The target is a bacterial AlpA family phage regulatory protein.

Target sequence: MSKANCIPETGLVRLDRIVGPNGLVPVSKSSWWAGIKTGRFPKPVKLGPRTTAWRIEDIRVLIERGAP

Starting binder, a 93-residue minibinder: SSKAMMKAFFEMFEAVEDDDIEGFFNGNAPAIVAAGDTSEYIERLKSYSPRYTYLFRRAVRRARRARGEAGEGEKKEEKEEKKDKAAAEAENQ

Predicted structure:
Amino acid sequence: MSKANCIPETGLVRLDRIVGPNGLVPVSKSSWWAGIKTGRFPKPVKLGPRTTAWRIEDIRVLIERGAP
Amino acid sequence: SSKAMMKAFFEMFEAVEDDDIEGFFNGNAPAIVAAGDTSEYIERLKSYSPRYTYLFRRAVRRARRARGEAGEGEKKEEKEEKKDKAAAEAENQ
């Protein structure tokens, strides 16, 4: 059914797709980073200098935990 | 420990996108203020840019206000914050 990885977003997502007024998780950026520090939110993947993203799978797990 | 926390902070800082730096500093500042020594962070950030120094000072001021530590020394810190803000704006020229 799926052709390689193009239908499900199984890759990485940058922060502005995760948080903010129209993001998947309705918290501020500061709350997001604080939650990463405490372990409440998933740790990022460091792609290089000034380049950080999150695994889409980890974001999905987080959203399903809070969905109902 | 405060040394381990600073090491972890700067390791992550190197990877944080420029547009996310303010939120990163704001999220981390409360723990840094609670540990009681923000000056070493500031000195190290100066080697990067005045903009990062400015944003970090702002995050620290915000965190101190939230803890009820506002007033003492705040006037001096606002002066340094203004200086770093001006340097950051000049950097964008």

The site takes in the target's helical residues L15, D16, K29, S30, W33, A34 and K37, strand residues K46, G48, T51 and T52, and loop residues R14, P44, P49 and R50. The binder meets it mainly through helices 1 and 2 and the loop between them.

All structures and binding effects here come from computation, not measurement. Each round makes one or two substitutions in the template, the best binder so far, and compares the variant with it.

## Round 1: G27I

Binder G27, in helix 2, only grazes the target's S30, W33 and A34. With G27I, predicted affinity decreases. The binder settles in a different pose, where I27 has no lasting target contact. A branched side chain probably does not fit where the helix passes so close to the target.

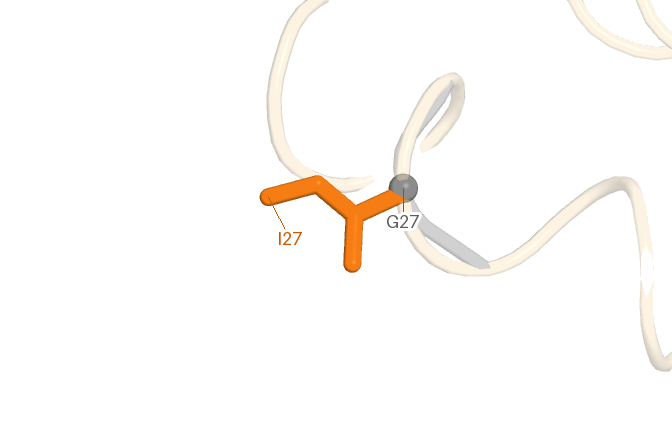
G27I, with the old binder laid onto the new pose and no target residue near enough to draw; close-ups show old side chains in gray, new ones in orange and target residues in blue. In every panel, a dashed line is a polar contact in that particular model; the text counts only contacts that most of the models share.

## Round 2: A15T

Binder A15, in helix 1, rests against target K46 and hydrogen bonds through the backbone with T51 and T52. A15T is about level by the score and is not kept. The threonine retains these contacts and adds hydrogen bonding to target T52, while binder M12 loses target K46. Gain and loss may cancel.

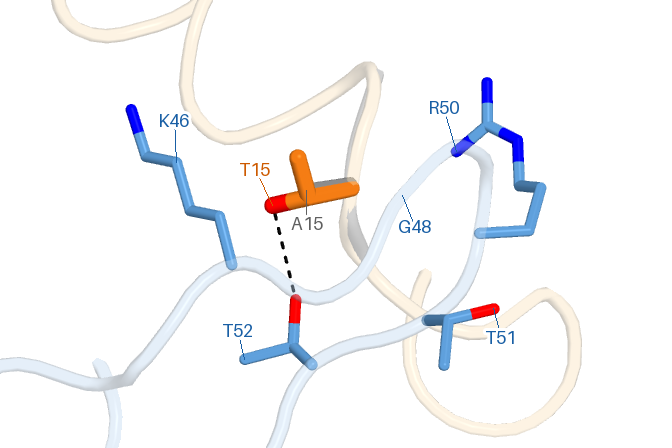
A15T beside target K46, T51 and T52.

## Round 3: F13N and E17D

Binder F13, in helix 1, lies against target R50 and shares a backbone hydrogen bond with it, while loop residue E17 forms a salt bridge with target R14. F13N with E17D sharply decreases predicted affinity. No reliable pose emerges. Losing the ring or shortening the acid's reach could each be responsible.

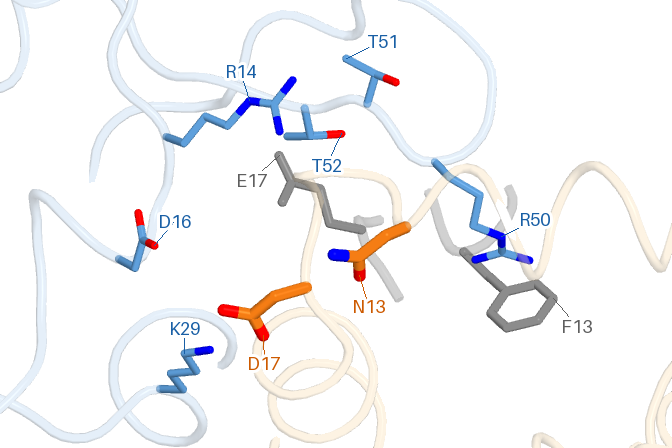
F13N and E17D laid onto the earlier pose, with target R14 and R50.

## Round 4: N28I

N28I replaces a helix 2 residue that brushes the target's W33 and K37. The variant is inferior by the score. It docks differently, and I28 makes no consistent target contact. This edge of the interface may suit a polar side chain better than a hydrophobic one.

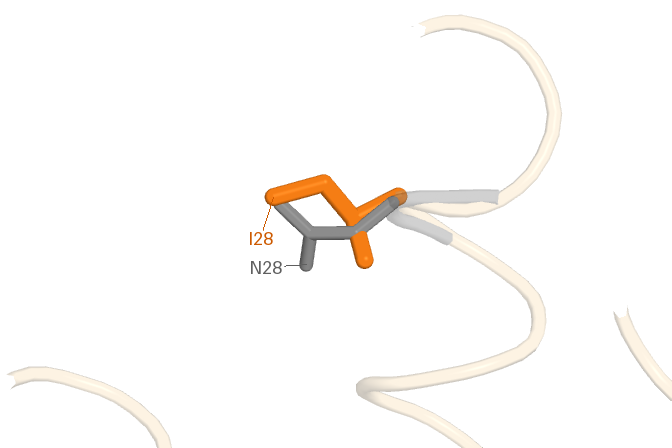
N28I, with the old binder laid onto the new pose and no target residue in range.

## Round 5: D20L and R62E

Binder D20, in helix 2, touches target L15 and pairs with the charge of K29; binder R62, in helix 4, has no stable target contact. Under D20L and R62E, predicted affinity decreases steeply. The model cannot place the binder with confidence. Leucine cannot form the salt bridge, a likely cost, though the charge reversal may also matter.

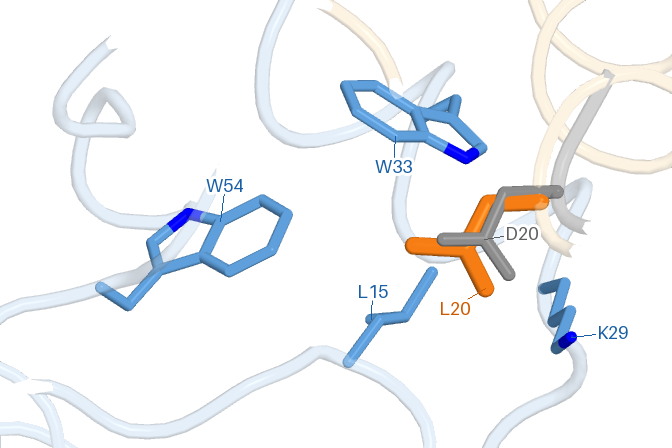
D20L laid onto the earlier pose, with target L15, K29 and W33.

## Round 6: A31L

A31L enlarges a helix 2 residue that sits against target K37. By the score it is far inferior. The pose becomes uncertain, perhaps because the space beside the lysine holds a methyl group but not a leucine.

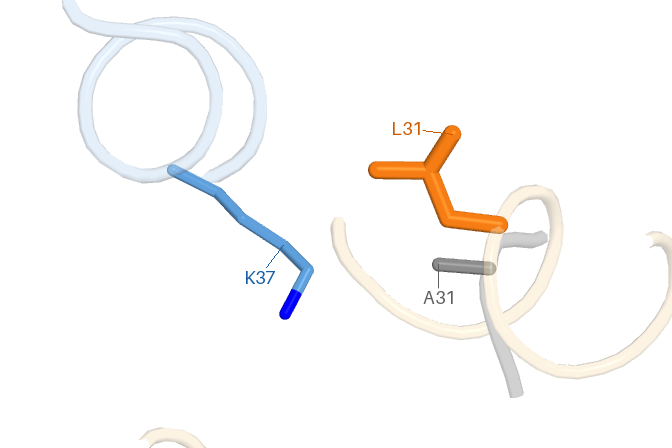
A31L beside target K37.

## Round 7: K75E

K75E reverses a charge in binder helix 5, at a position with no regular target contact. Predicted affinity increases, and the variant becomes the template. E75 also stays off the target, and binder Y52 loses its contact with target R50. The contacts do not explain the gain, though a more negative binder might suit this basic site.

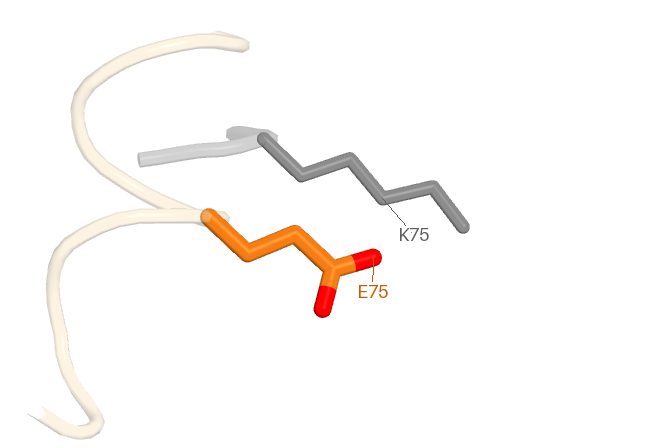
K75E, with no target residue close enough to draw.

## Round 8: E11Y

Binder E11, in helix 1, lightly touches target K46. E11Y proves far inferior by the score. Yet the tyrosine lies against that lysine and gains a backbone hydrogen bond to it. These added contacts do not account for the result; removing an acid near a positive charge may outweigh them.

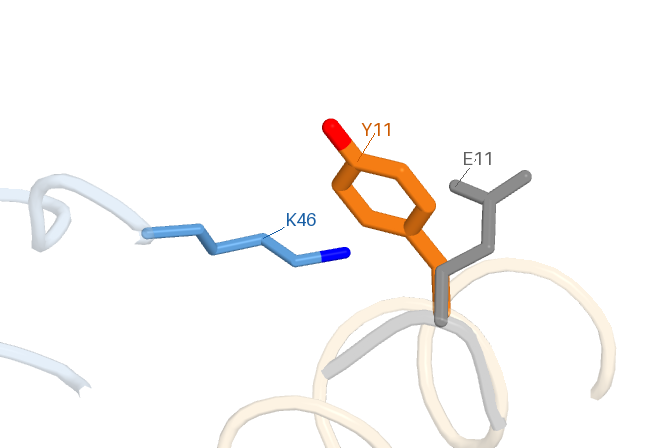
E11Y beside target K46.

## Round 9: M5Q and D20M

In the template, helix 1 residue M5 leans on target K37. Binder D20 touches target L15 and forms its salt bridge with K29, close to the like charge of target D16. M5Q with D20M brings a large decrease in predicted affinity. The pose changes, and neither new residue holds a target contact. As in round 5, the lost salt bridge is a plausible cause, but it is not tested alone.

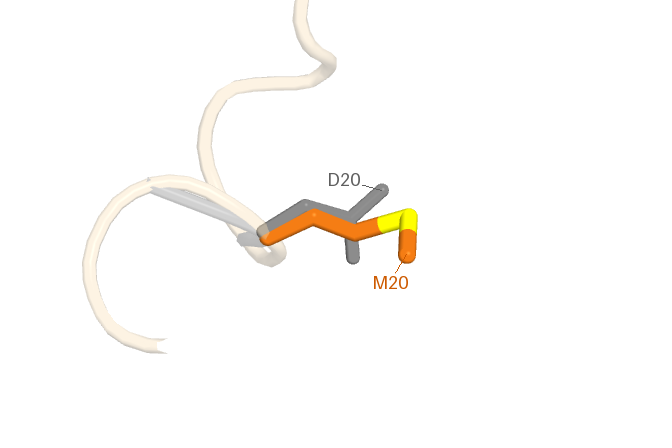
D20M, with the old binder laid onto the new pose and no target residue in range.

## Round 10: I21G

I21G removes a helix 2 side chain that just reaches target R50. Predicted affinity decreases greatly. No dependable pose is found. Such light contact hardly explains this, so the isoleucine may support the binder's own fold, which glycine would loosen.

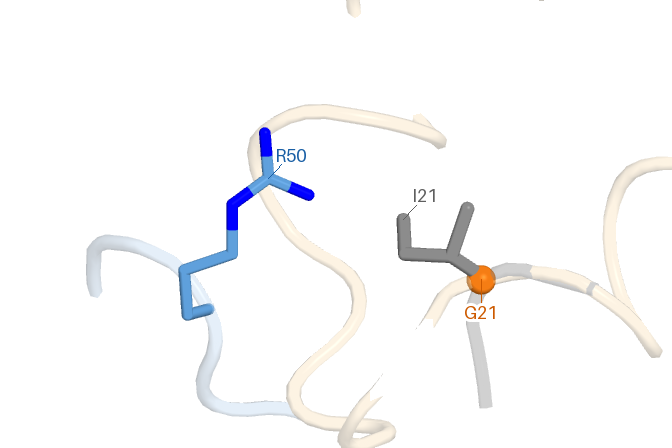
I21G laid onto the earlier pose, with target R50.

## Round 11: I21R

I21R puts a long, charged side chain at the same binder position, on the fringe of target R50. The variant is far inferior by the score. Its placement is again uncertain. Repulsion between the arginines may contribute, but the loss common to both substitutions is isoleucine's hydrophobic shape.

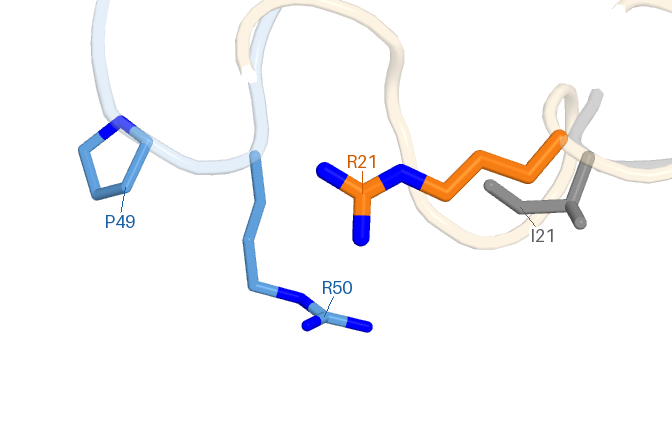
I21R near target P49 and R50.

## Round 12: E17I

E17I replaces the binder's loop glutamate, the salt bridge partner of target R14. A steep decrease in predicted affinity follows. The complex has no well-defined pose. Together with round 3, this suggests that the position needs both negative charge and glutamate's length.

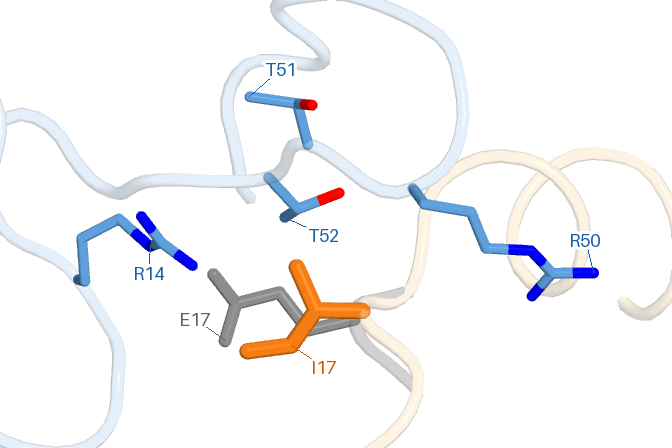
E17I with target R14, R50, T51 and T52.

## Round 13: E14Y

Binder E14, in helix 1, makes a backbone-to-backbone hydrogen bond with target R50. By the score, E14Y is greatly inferior. No convincing pose remains. Tyrosine has the same backbone groups, so the likelier problem is its bulk or the loss of an acid near the arginine.

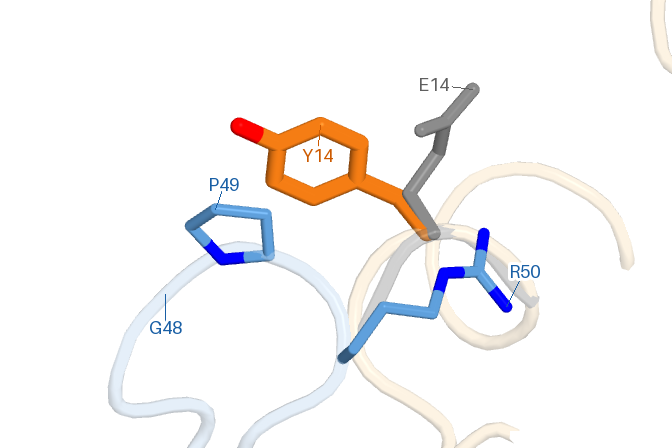
E14Y beside target G48, P49 and R50.

## Round 14: A15L and N28L

Binder A15 touches target K46 and hydrogen bonds with T51 and T52, while binder N28 skims target W33 and K37. With A15L and N28L, predicted affinity decreases sharply. The binder cannot be reliably positioned. Leucine may crowd a spot that tolerates threonine at 15, but a hydrophobic residue at 28 could also be to blame.

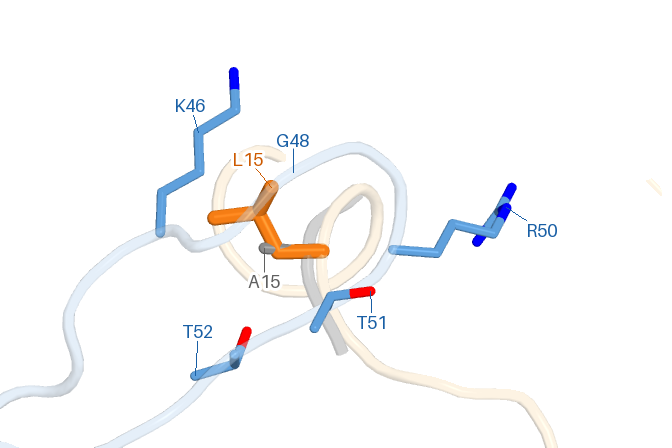
A15L beside target K46, T51 and T52.

## Round 15: N28V

N28V tries a smaller hydrophobic residue where the binder's asparagine grazes target W33 and K37. It is far inferior by the score. The binder takes another pose, with V28 making no persistent target contact. Every hydrophobic replacement here accompanies a loss, which points to asparagine's polarity or its effect on local backbone shape.

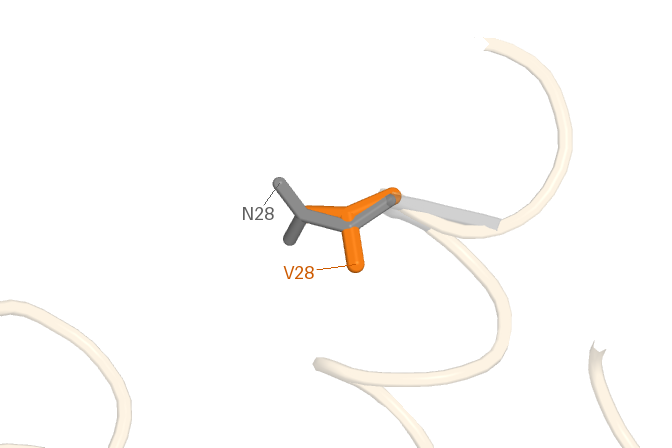
N28V, with the old binder laid onto the new pose and no target residue in range.

## Round 16: G23A

Binder G23, in helix 2, has only glancing contact with target K29, S30 and W33. G23A increases predicted affinity and is carried forward. The new methyl group rests on target K29, although binder M5 loses target K37. Alanine probably fills a small gap and steadies the helix.

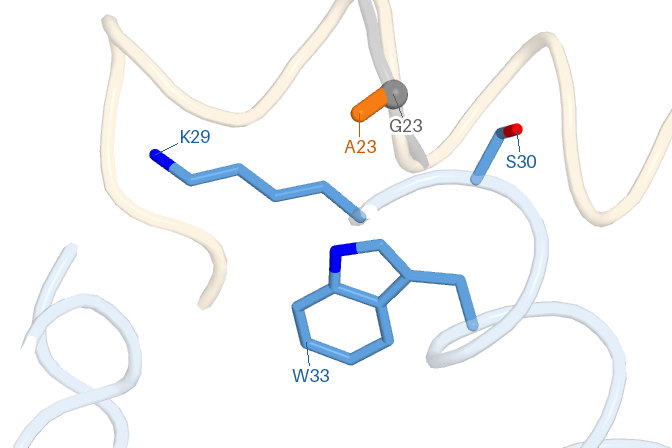
G23A beside target K29, S30 and W33.

## Round 17: E14D and A23E

Binder E14 bonds to target R50 through the backbone, and binder A23 sits on target K29. The combination of E14D and A23E is inferior by the score. Both contacts survive, but E23 forms no salt bridge with the lysine, and binder A15 loses its backbone hydrogen bond to target T52. Either substitution might nudge the binder away from that strand.

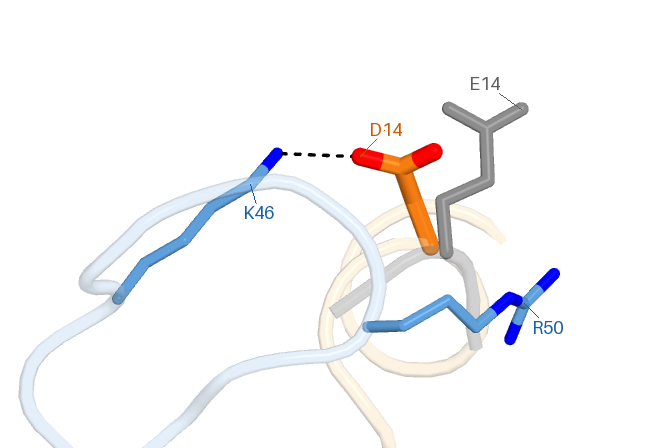
E14D near target K46 and R50.

## Round 18: F13Y and I21L

F13Y and I21L both border target R50, where binder F13 provides packing and a backbone hydrogen bond and I21 makes faint contact. Predicted affinity decreases. This happens even though Y13 adds hydrogen bonding to the arginine, L21 still brushes it, and binder M5 regains target K37. The contacts leave the loss unexplained, although it fits a preference for isoleucine at 21.

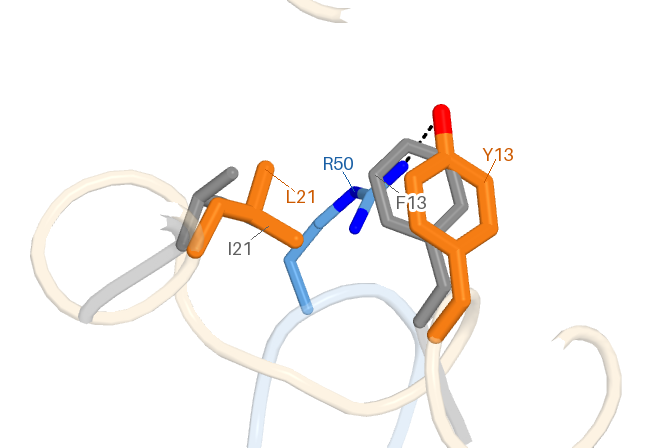
F13Y and I21L around target R50.

## Round 19: D18E and F24Y

In helix 2, binder D18 is at the edge of target R50 and F24 lies against target W33. D18E with F24Y is superior by the score and becomes the template. The new residues make much the same contacts as the old. A longer acid or an added hydroxyl might help, but neither can be credited separately.

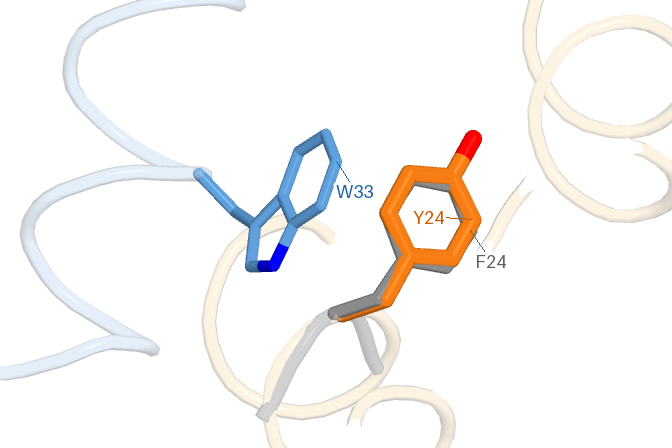
F24Y beside target W33.

## What the target wants

The round 19 design is the best overall, carrying D18E, G23A, F24Y and K75E. It is far superior to the start by the score, and its interface is predicted with confidence.

Final binder: SSKAMMKAFFEMFEAVEEDDIEAYFNGNAPAIVAAGDTSEYIERLKSYSPRYTYLFRRAVRRARRARGEAGEGEEKEEKEEKKDKAAAEAENQ

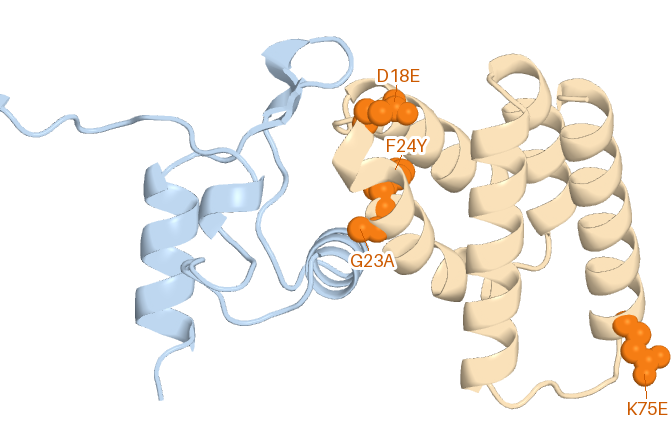
The final complex, with the target in pale blue, the binder in pale orange and side chains that differ from the start as orange spheres.

The predictions favor a binder whose residues 13 to 16 hydrogen bond through the backbone to target R50, T51 and T52, with a small side chain at 15. Binder M12, V16 and an aromatic residue at 24 cover target W33, with M12 also reaching P44 and K46. Binder F13 and I21 supply hydrophobic surface against target R50.

Acids suit this basic site: binder E17 pairs with target R14 and binder D20 with target K29, and glutamate is preferred to tyrosine at 11 and 14. Along helix 2, the predictions favor alanine at 23 and 31, against target K29 and K37, with glycine at 27 and asparagine at 28.

They disfavor removing those acids, replacing I21, adding bulk at 27 or 31, and making 28 hydrophobic. Extra contacts alone are a poor guide, since several variants gain them with no increase in predicted affinity.